# Reading a minibinder interface, swap by swap

The starting design is a 63-residue minibinder that sits against its target mainly through its fourth helix, with help from its third helix and a loop near its N-terminus. The target is methylated-DNA--protein-cysteine methyltransferase from Collinsella, or possibly one domain of it.

Target sequence: MITKSYRSPLGMITLAADARGLTGLWFEGQAHYGATLDGEGVPNGLGSASAVLDYTWAWLDTFFAGRAPAYTPPLHLIGTPFQLEVWGVLQGVPRGSTVTYSWVADEICRRRLAAGDERSTSPRAVGGAVGRNPVSIIVPCHRVVGANGALTGYAGGLDRKKWLLDVEKRFCNDAGARL

Starting binder sequence: QNYNKILRKITEKELREFIRDFLKKNPGATLSEVWSALSKEYGIELTSDDKAMVAQMYFEFLA

Computed backbone of the complex, before any changes:
């Protein structure tokens, strides 16, 4: 697993990738910083890992220039089966939208039922997984909010959460203005 | 504004052909080397949107 530092308007970001994809994107000082760095990753194919980091760098340049990136770098999300379910739901939440922790819990239950699994989950359990998202921004845990839109928490801090949500609303307003 | 400067020079089809041919001639070429080759060939500085589009094609070719 290899790393690269990106200077952003929100402070320094550490990127991590292996041959399968991006394994980490962390703001300096965030909760659970570097959680996936303890593993070796997939050591073969360091050229692919470097390409993932270069791709992510270009993605961040577009994002922080105030534009919506058209493509997503390959991701290699490392976590528990439950964490992977939660992060999978988050990847479907569009820019300029927010969802509640309850909505994510309900969506997980809906997906499980469609696969023949009747096990339920809770907003509290979802919140734990959301806070452990290893790939900030690209896996959009900042789009998960409390009831009535409350910004209840964010691993990178509430100032960064608000900034990200505000920027993404501008992407949508800009797109709407073109119609 | 059109943020894909490369598409002002060539079509998407021609871009895919360039990348495919370059990778055949240069086995193991990095994404950075592909970006550099495109910049030199068409005399442009790739935007971040160009780089992301080329990166997507690069990974599609490797799959």
């Amino acid at each position: 697993m290899i790393t690269k530092s990106y200077r952003s308007p929100l402070g320094m970001i550490t990127l991590a990738a292996d041959a399968r994809g991006l394994t980490g994107l962390w703001f300096e000082g965030q909760a659970h910083y570097g959680a996936t760095l303890d593993g070796e990753g997939v050591p073969n194919g360091l050229g692919s890992a470097s390409a993932v980091l270069d791709y992510t760098w270009a993605w961040l340049d577009t994002f922080f220039a105030g534009r919506a990136p058209a493509y997503t770098p390959p991701l290699h999300l490392i976590g528990t089966p439950f964490q992977l379910e939660v992060w999978g739901v988050l990847q479907g939440v569009p820019r300029g939208s927010t969802v509640t922790y309850s909505w994510v819990a309900d969506e997980i239950c809906r997906r499980r039922l469609a696969a023949g699994d009747e096990r339920s989950t809770s907003p509290r359990a979802v919140g734990g997984a959301v806070g452990r998202n290893p790939v900030s921004i690209i896996v959009p845990c900042h789009r998960v909010v409390g009831a009535n839109g409350a910004l209840t928490g964010y691993a990178g801090g509430l100032d960064r959460k608000k900034w990200l949500l505000d920027v993404e609303k501008r992407f949508c307003n800009d797109a709407g203005a073109r119609l | 504004q059109n943020y894909n400067k490369i598409l002002r020079k060539i079509t998407e089809k021609e871009l895919r052909e360039f990348i495919r041919d370059f990778l055949k001639k240069n086995p193991g070429a990095t994404l950075s080397e592909v970006w550099s080759a495109l910049s030199k060939e068409y005399g442009i500085e790739l935007t971040s949107d160009d780089k992301a589009m080329v990166a997507q094609m690069y990974f599609e070719f490797l799959a």

All structures and binding effects here are predictions from modelled interfaces, not measurements.

On binder helix 4, F59 lies against target A51, V52, Y55 and P74. Binder A55 touches target Y55, while binder M53 and Q56 meet target Y71, with Q56 also hydrogen-bonding to target Y55. Binder S48 and D49 make polar contacts with target T62 and R67, respectively. From helix 3, L31 rests on target A51 and W35 on target D54, and the binder's loop residue Y3 leans on target R67.

Each candidate is compared with its parent, the best design up to that point. Swaps always refer to binder residues.

## Y3E

Q: How is the thermodynamic favourability of binding affected by Y3E?

A: It is predicted to go down. The parent's tyrosine lies against target R67, in a loop. Glutamate might seem a natural partner for arginine, but the candidate finds no reliable placement on the target. The broad ring probably offers a packing surface that an opposite charge cannot replace. Y3 stays.

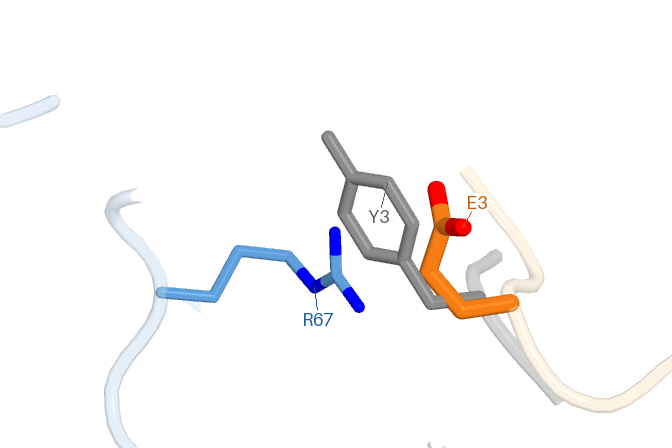
Y3E beside target R67, with the old side chain in gray, the new one in orange and target residues in blue. Throughout, dashed lines are the polar contacts of just the one model drawn; a bond that most other predictions lack is treated as absent in the text.

## Q56I

Q: Should I expect Q56I to leave binding to the target intact, or change it?

A: Expect a change for the worse. Binder Q56 hydrogen-bonds to target Y55 and touches target Y71. Isoleucine cannot form that bond, and its branched shape may fit poorly beside the rings. Its contacts are uncertain, and the swap is dropped.

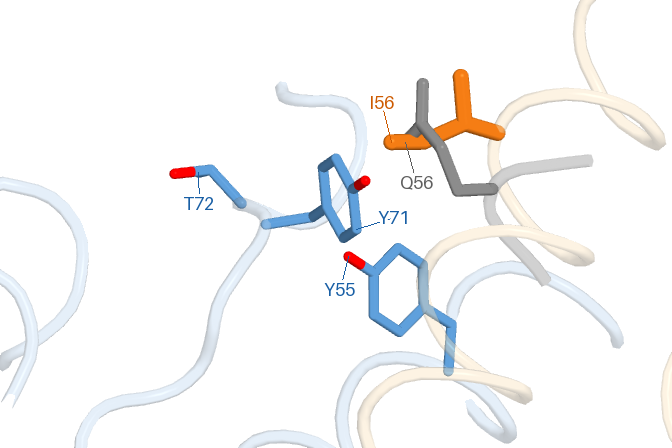
Q56I with target Y55, Y71 and T72.

## Y58F

Q: Does the Y58F variant hold on to the target more tightly?

A: Seemingly not; its predicted grip loosens. Binder Y58, on helix 4, only grazes target A51, and phenylalanine removes just its hydroxyl. Even so, the modelled complex becomes unreliable. The contacts do not explain why, and the parent stands.

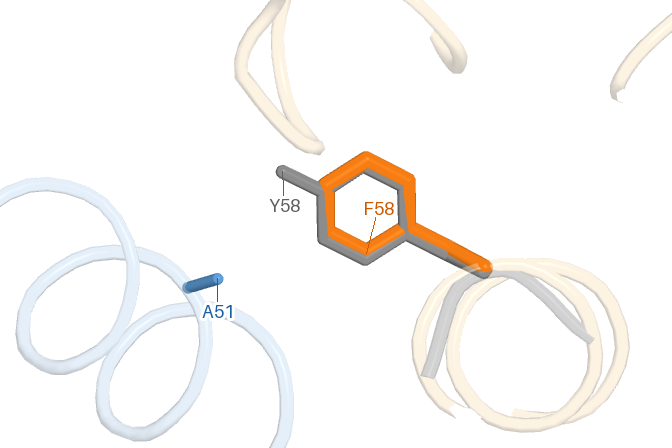
Y58F near target A51, with the variant laid onto the parent's pose.

## S48D

Q: What's the binding verdict on S48D?

A: Unfavourable: weaker predicted binding. Binder S48 sits against target D61 and hydrogen-bonds to target T62. Aspartate would put a negative charge beside the acidic D61, a plausible reason why the candidate does not settle into a clear position. Serine is retained.

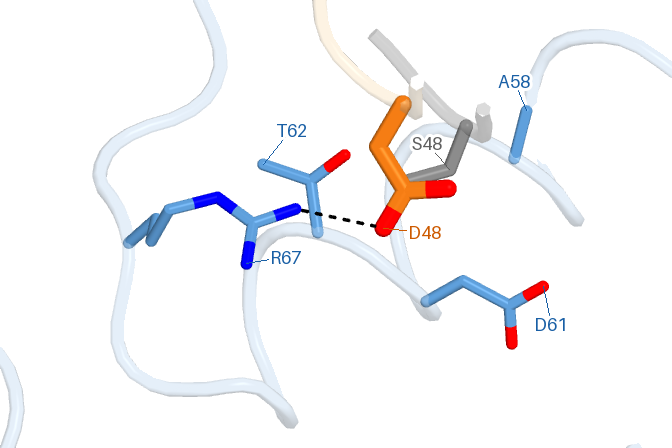
S48D with target A58, D61, T62 and R67.

## M53I and Q56A

Q: How do M53I and Q56A together affect the thermodynamic favourability of binding?

A: It goes up sharply in the prediction. Both helix 4 positions still touch target Y71, now through isoleucine and alanine, although the hydrogen bond to target Y55 is gone. Compact nonpolar side chains may seat the helix more comfortably against the ring. This comparison alone cannot divide the credit. The candidate becomes the parent, carrying both swaps.

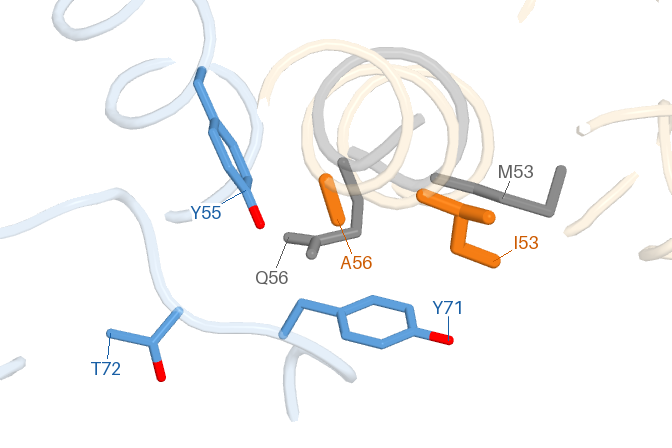
M53I and Q56A with target Y55, Y71 and T72.

## Y3K and L62A

Q: Should I expect Y3K with L62A to leave binding intact, or change it?

A: Expect it to become much worse. Lysine replaces the binder ring that rests on target R67, bringing positive charge toward positive charge. Binder L62, on helix 4, has no consistent contact with the target, though trimming it could affect the binder's own fold. No dependable arrangement emerges, and either swap could be responsible. Both are discarded.

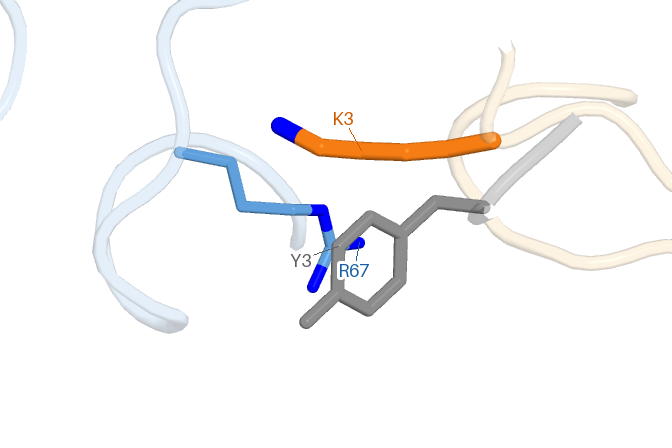
Y3K beside target R67.

## W35A and F59M

Q: Does the variant with W35A and F59M hold on more tightly?

A: Seemingly not; its modelled grip loosens greatly. Binder W35 covers target D54, and binder F59 fills the patch formed by target A51, V52, Y55 and P74. Alanine removes most of one side chain, and methionine makes the other flexible. The placement becomes doubtful, probably through lost packing, but the two effects cannot be separated. Both aromatics stay.

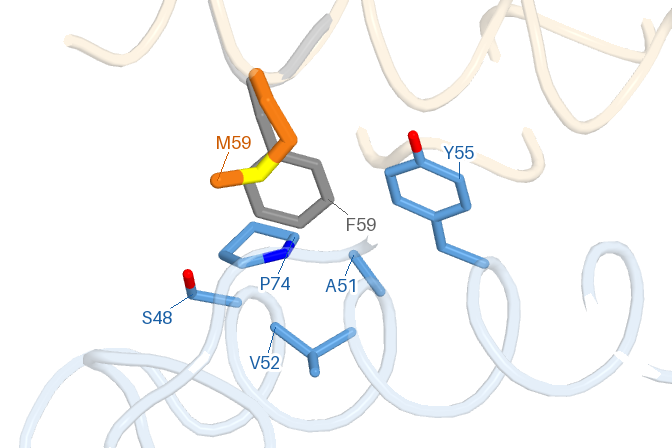
F59M with target S48, A51, V52, Y55 and P74, with the variant laid onto the parent's pose.

## I53N

Q: What's the binding verdict on I53N?

A: Strongly unfavourable: much weaker predicted binding. Binder I53 presses on target Y71, as methionine did before it. Asparagine is similar in size to isoleucine but polar, and leaves no convincing complex. This suggests that the target ring prefers a hydrocarbon surface here. I53 is kept.

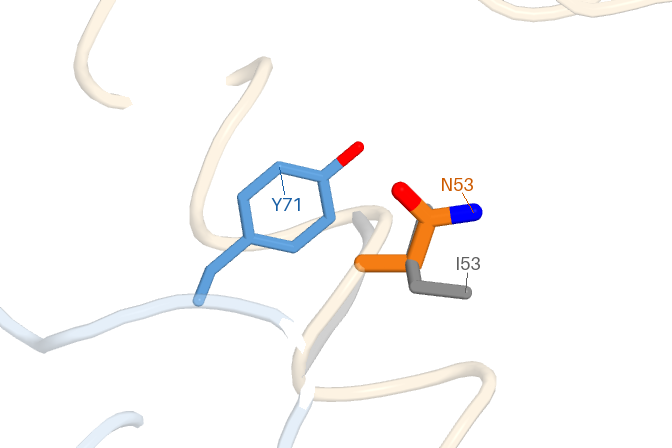
I53N beside target Y71.

## A56Q

Q: How is the thermodynamic favourability of binding affected by A56Q?

A: It is predicted to fall steeply. This swap restores the original glutamine while keeping binder I53, and the alanine's contact with target Y71 gives way to an uncertain interface. Alanine therefore matters in this parent, and it stays. Since isoleucine also fared poorly at position 56, small size appears more valuable than either a hydrogen bond or extra hydrophobic bulk.

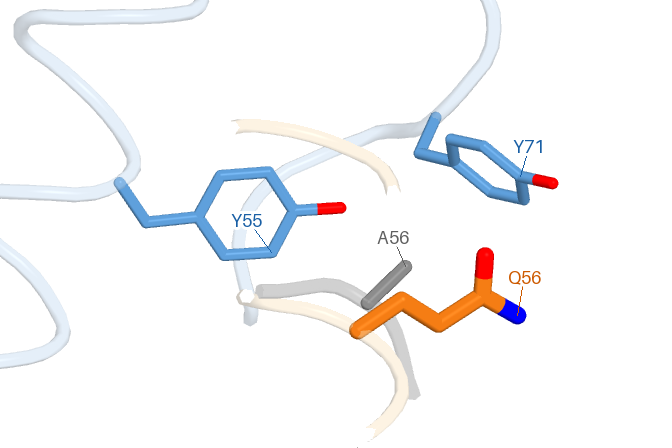
A56Q with target Y55 and Y71.

## F59H

Q: Should I expect F59H to leave binding intact, or change it?

A: Expect a large change for the worse. Histidine keeps a flat ring at binder position 59, but a smaller, more polar one. The patch of target A51, V52, Y55 and P74 is largely nonpolar and probably offers little to satisfy the ring's nitrogens. The candidate cannot be placed with confidence, so phenylalanine remains.

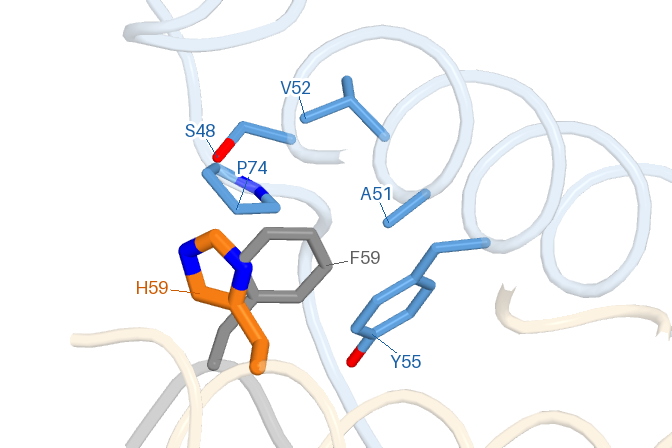
F59H with target S48, A51, V52, Y55 and P74.

## L31Y

Q: Does the L31Y variant hold on to the target more tightly?

A: Seemingly not; the computed grip is far looser. In the parent, binder L31 nestles against target A51 and Y55. Tyrosine is longer and more rigid, and may not fit the space between the helices. Its position is unresolved, and leucine stays.

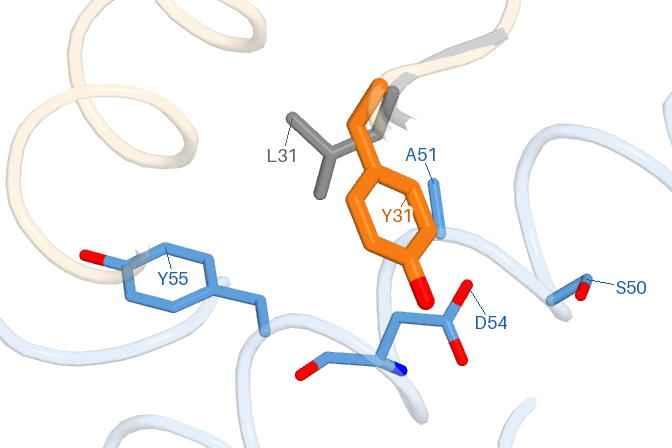
L31Y with target S50, A51, D54 and Y55, with the variant laid onto the parent's pose.

## S32R

Q: What's the binding verdict on S32R?

A: Favourable: stronger predicted binding. Binder S32, on helix 3, makes no lasting contact with the target. Arginine reaches across to lie against target D54 and form a salt bridge with it. It also approaches the positive K4 on a target strand, but the new pairing apparently outweighs that repulsion. R32 joins the parent.

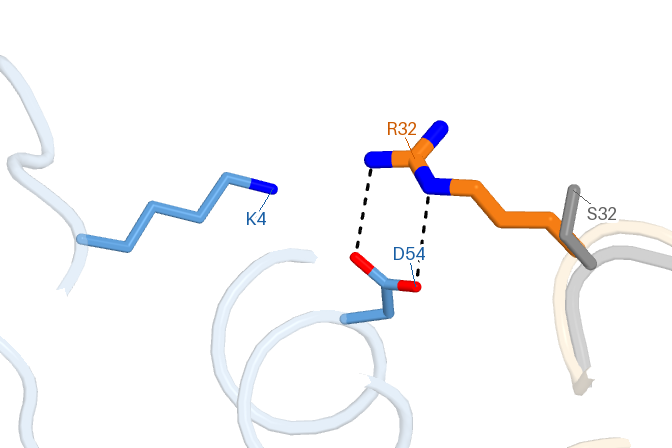
S32R with target K4 and D54.

## A55V

Q: How is the thermodynamic favourability of binding affected by A55V?

A: It drops considerably in the prediction. Binder A55, on helix 4, sits directly against target Y55. Valine adds two methyl groups, and the candidate loses any well-defined position. There is probably too little room over the ring, so alanine is retained.

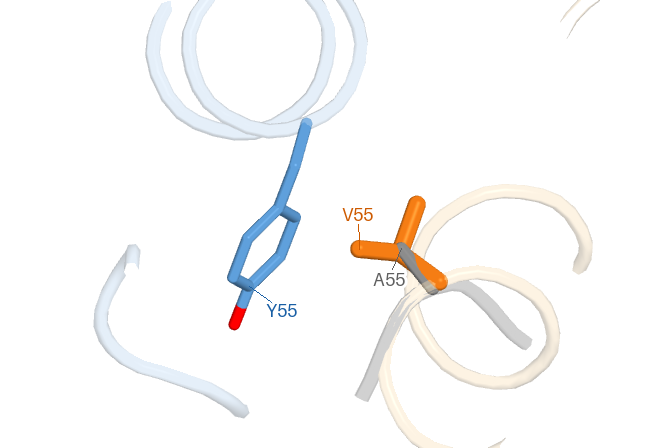
A55V beside target Y55.

## A52V

Q: Should I expect A52V to leave binding intact, or change it?

A: Expect a large change for the better. Binder A52, also on helix 4, only brushes target Y55 and A58. Valine packs against both and reaches target W59 and Y71, apparently filling a hollow. Elsewhere, binder W35 and K51 gain contact with target A58, and the backbone of binder D49 hydrogen-bonds to target T62. The same substitution thus has opposite results at positions 52 and 55, probably because of the space available. V52 is carried forward.

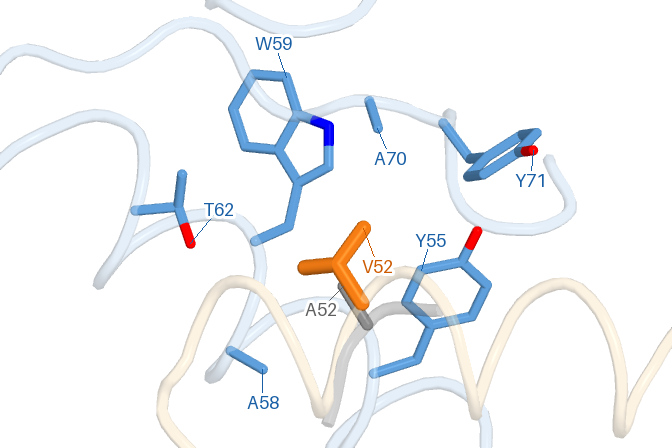
A52V with target Y55, A58, W59, T62, A70 and Y71.

## R32H and D49Y

Q: Does the variant with R32H and D49Y hold on more tightly?

A: Seemingly not; its predicted grip stays similar. Histidine trades the salt bridge with target D54 for a hydrogen bond and avoids the close approach to target K4. Tyrosine gives up the salt bridge with target R67 but lies against target T62, keeping the backbone hydrogen bond there. Binder S48 gains a backbone hydrogen bond to T62, while binder K51 loses touch with target A58. Gains and losses may cancel, though neither swap is tested alone. The parent is kept.

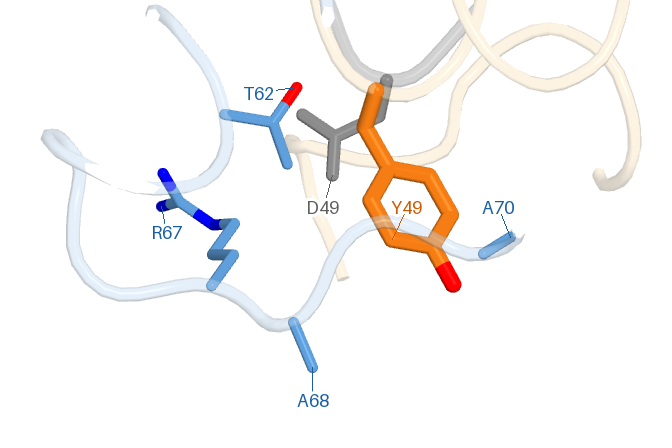
D49Y with target T62, R67, A68 and A70.

## The resulting design

The best design carries S32R, A52V, M53I and Q56A. It is predicted to bind far better than the start, with a confidently modelled interface.

Final binder sequence: QNYNKILRKITEKELREFIRDFLKKNPGATLREVWSALSKEYGIELTSDDKVIVAAMYFEFLA

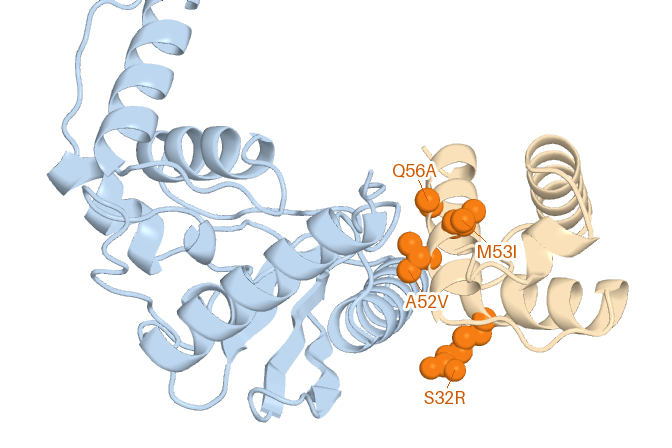
The whole final complex, with the target in pale blue, the binder in pale orange and side chains that differ from the start as orange spheres.

## What this target wants

The predictions favour a closely fitted nonpolar face on binder helix 4, set against target Y55, W59 and Y71. That means valine to fill the space at position 52, a hydrophobic residue such as isoleucine at 53, alanines at 55 and 56, and phenylalanine at 59 for the patch beside target P74. On helix 3, they favour leucine over tyrosine at 31. Binder W35 also contributes packing, though it is never changed alone.

Around this core, they favour tyrosine at binder position 3 against target R67, serine at 48 beside target T62, and arginine at 32 to pair with target D54. Histidine at 32 with tyrosine at 49 does about as well as the salt-bridging R32 and D49.

The changes to avoid, by these predictions, are added bulk at binder positions 31, 55 and 56, polar side chains at 53 and 59, negative charge next to target D61, and loss of the tyrosine at 3 or 58.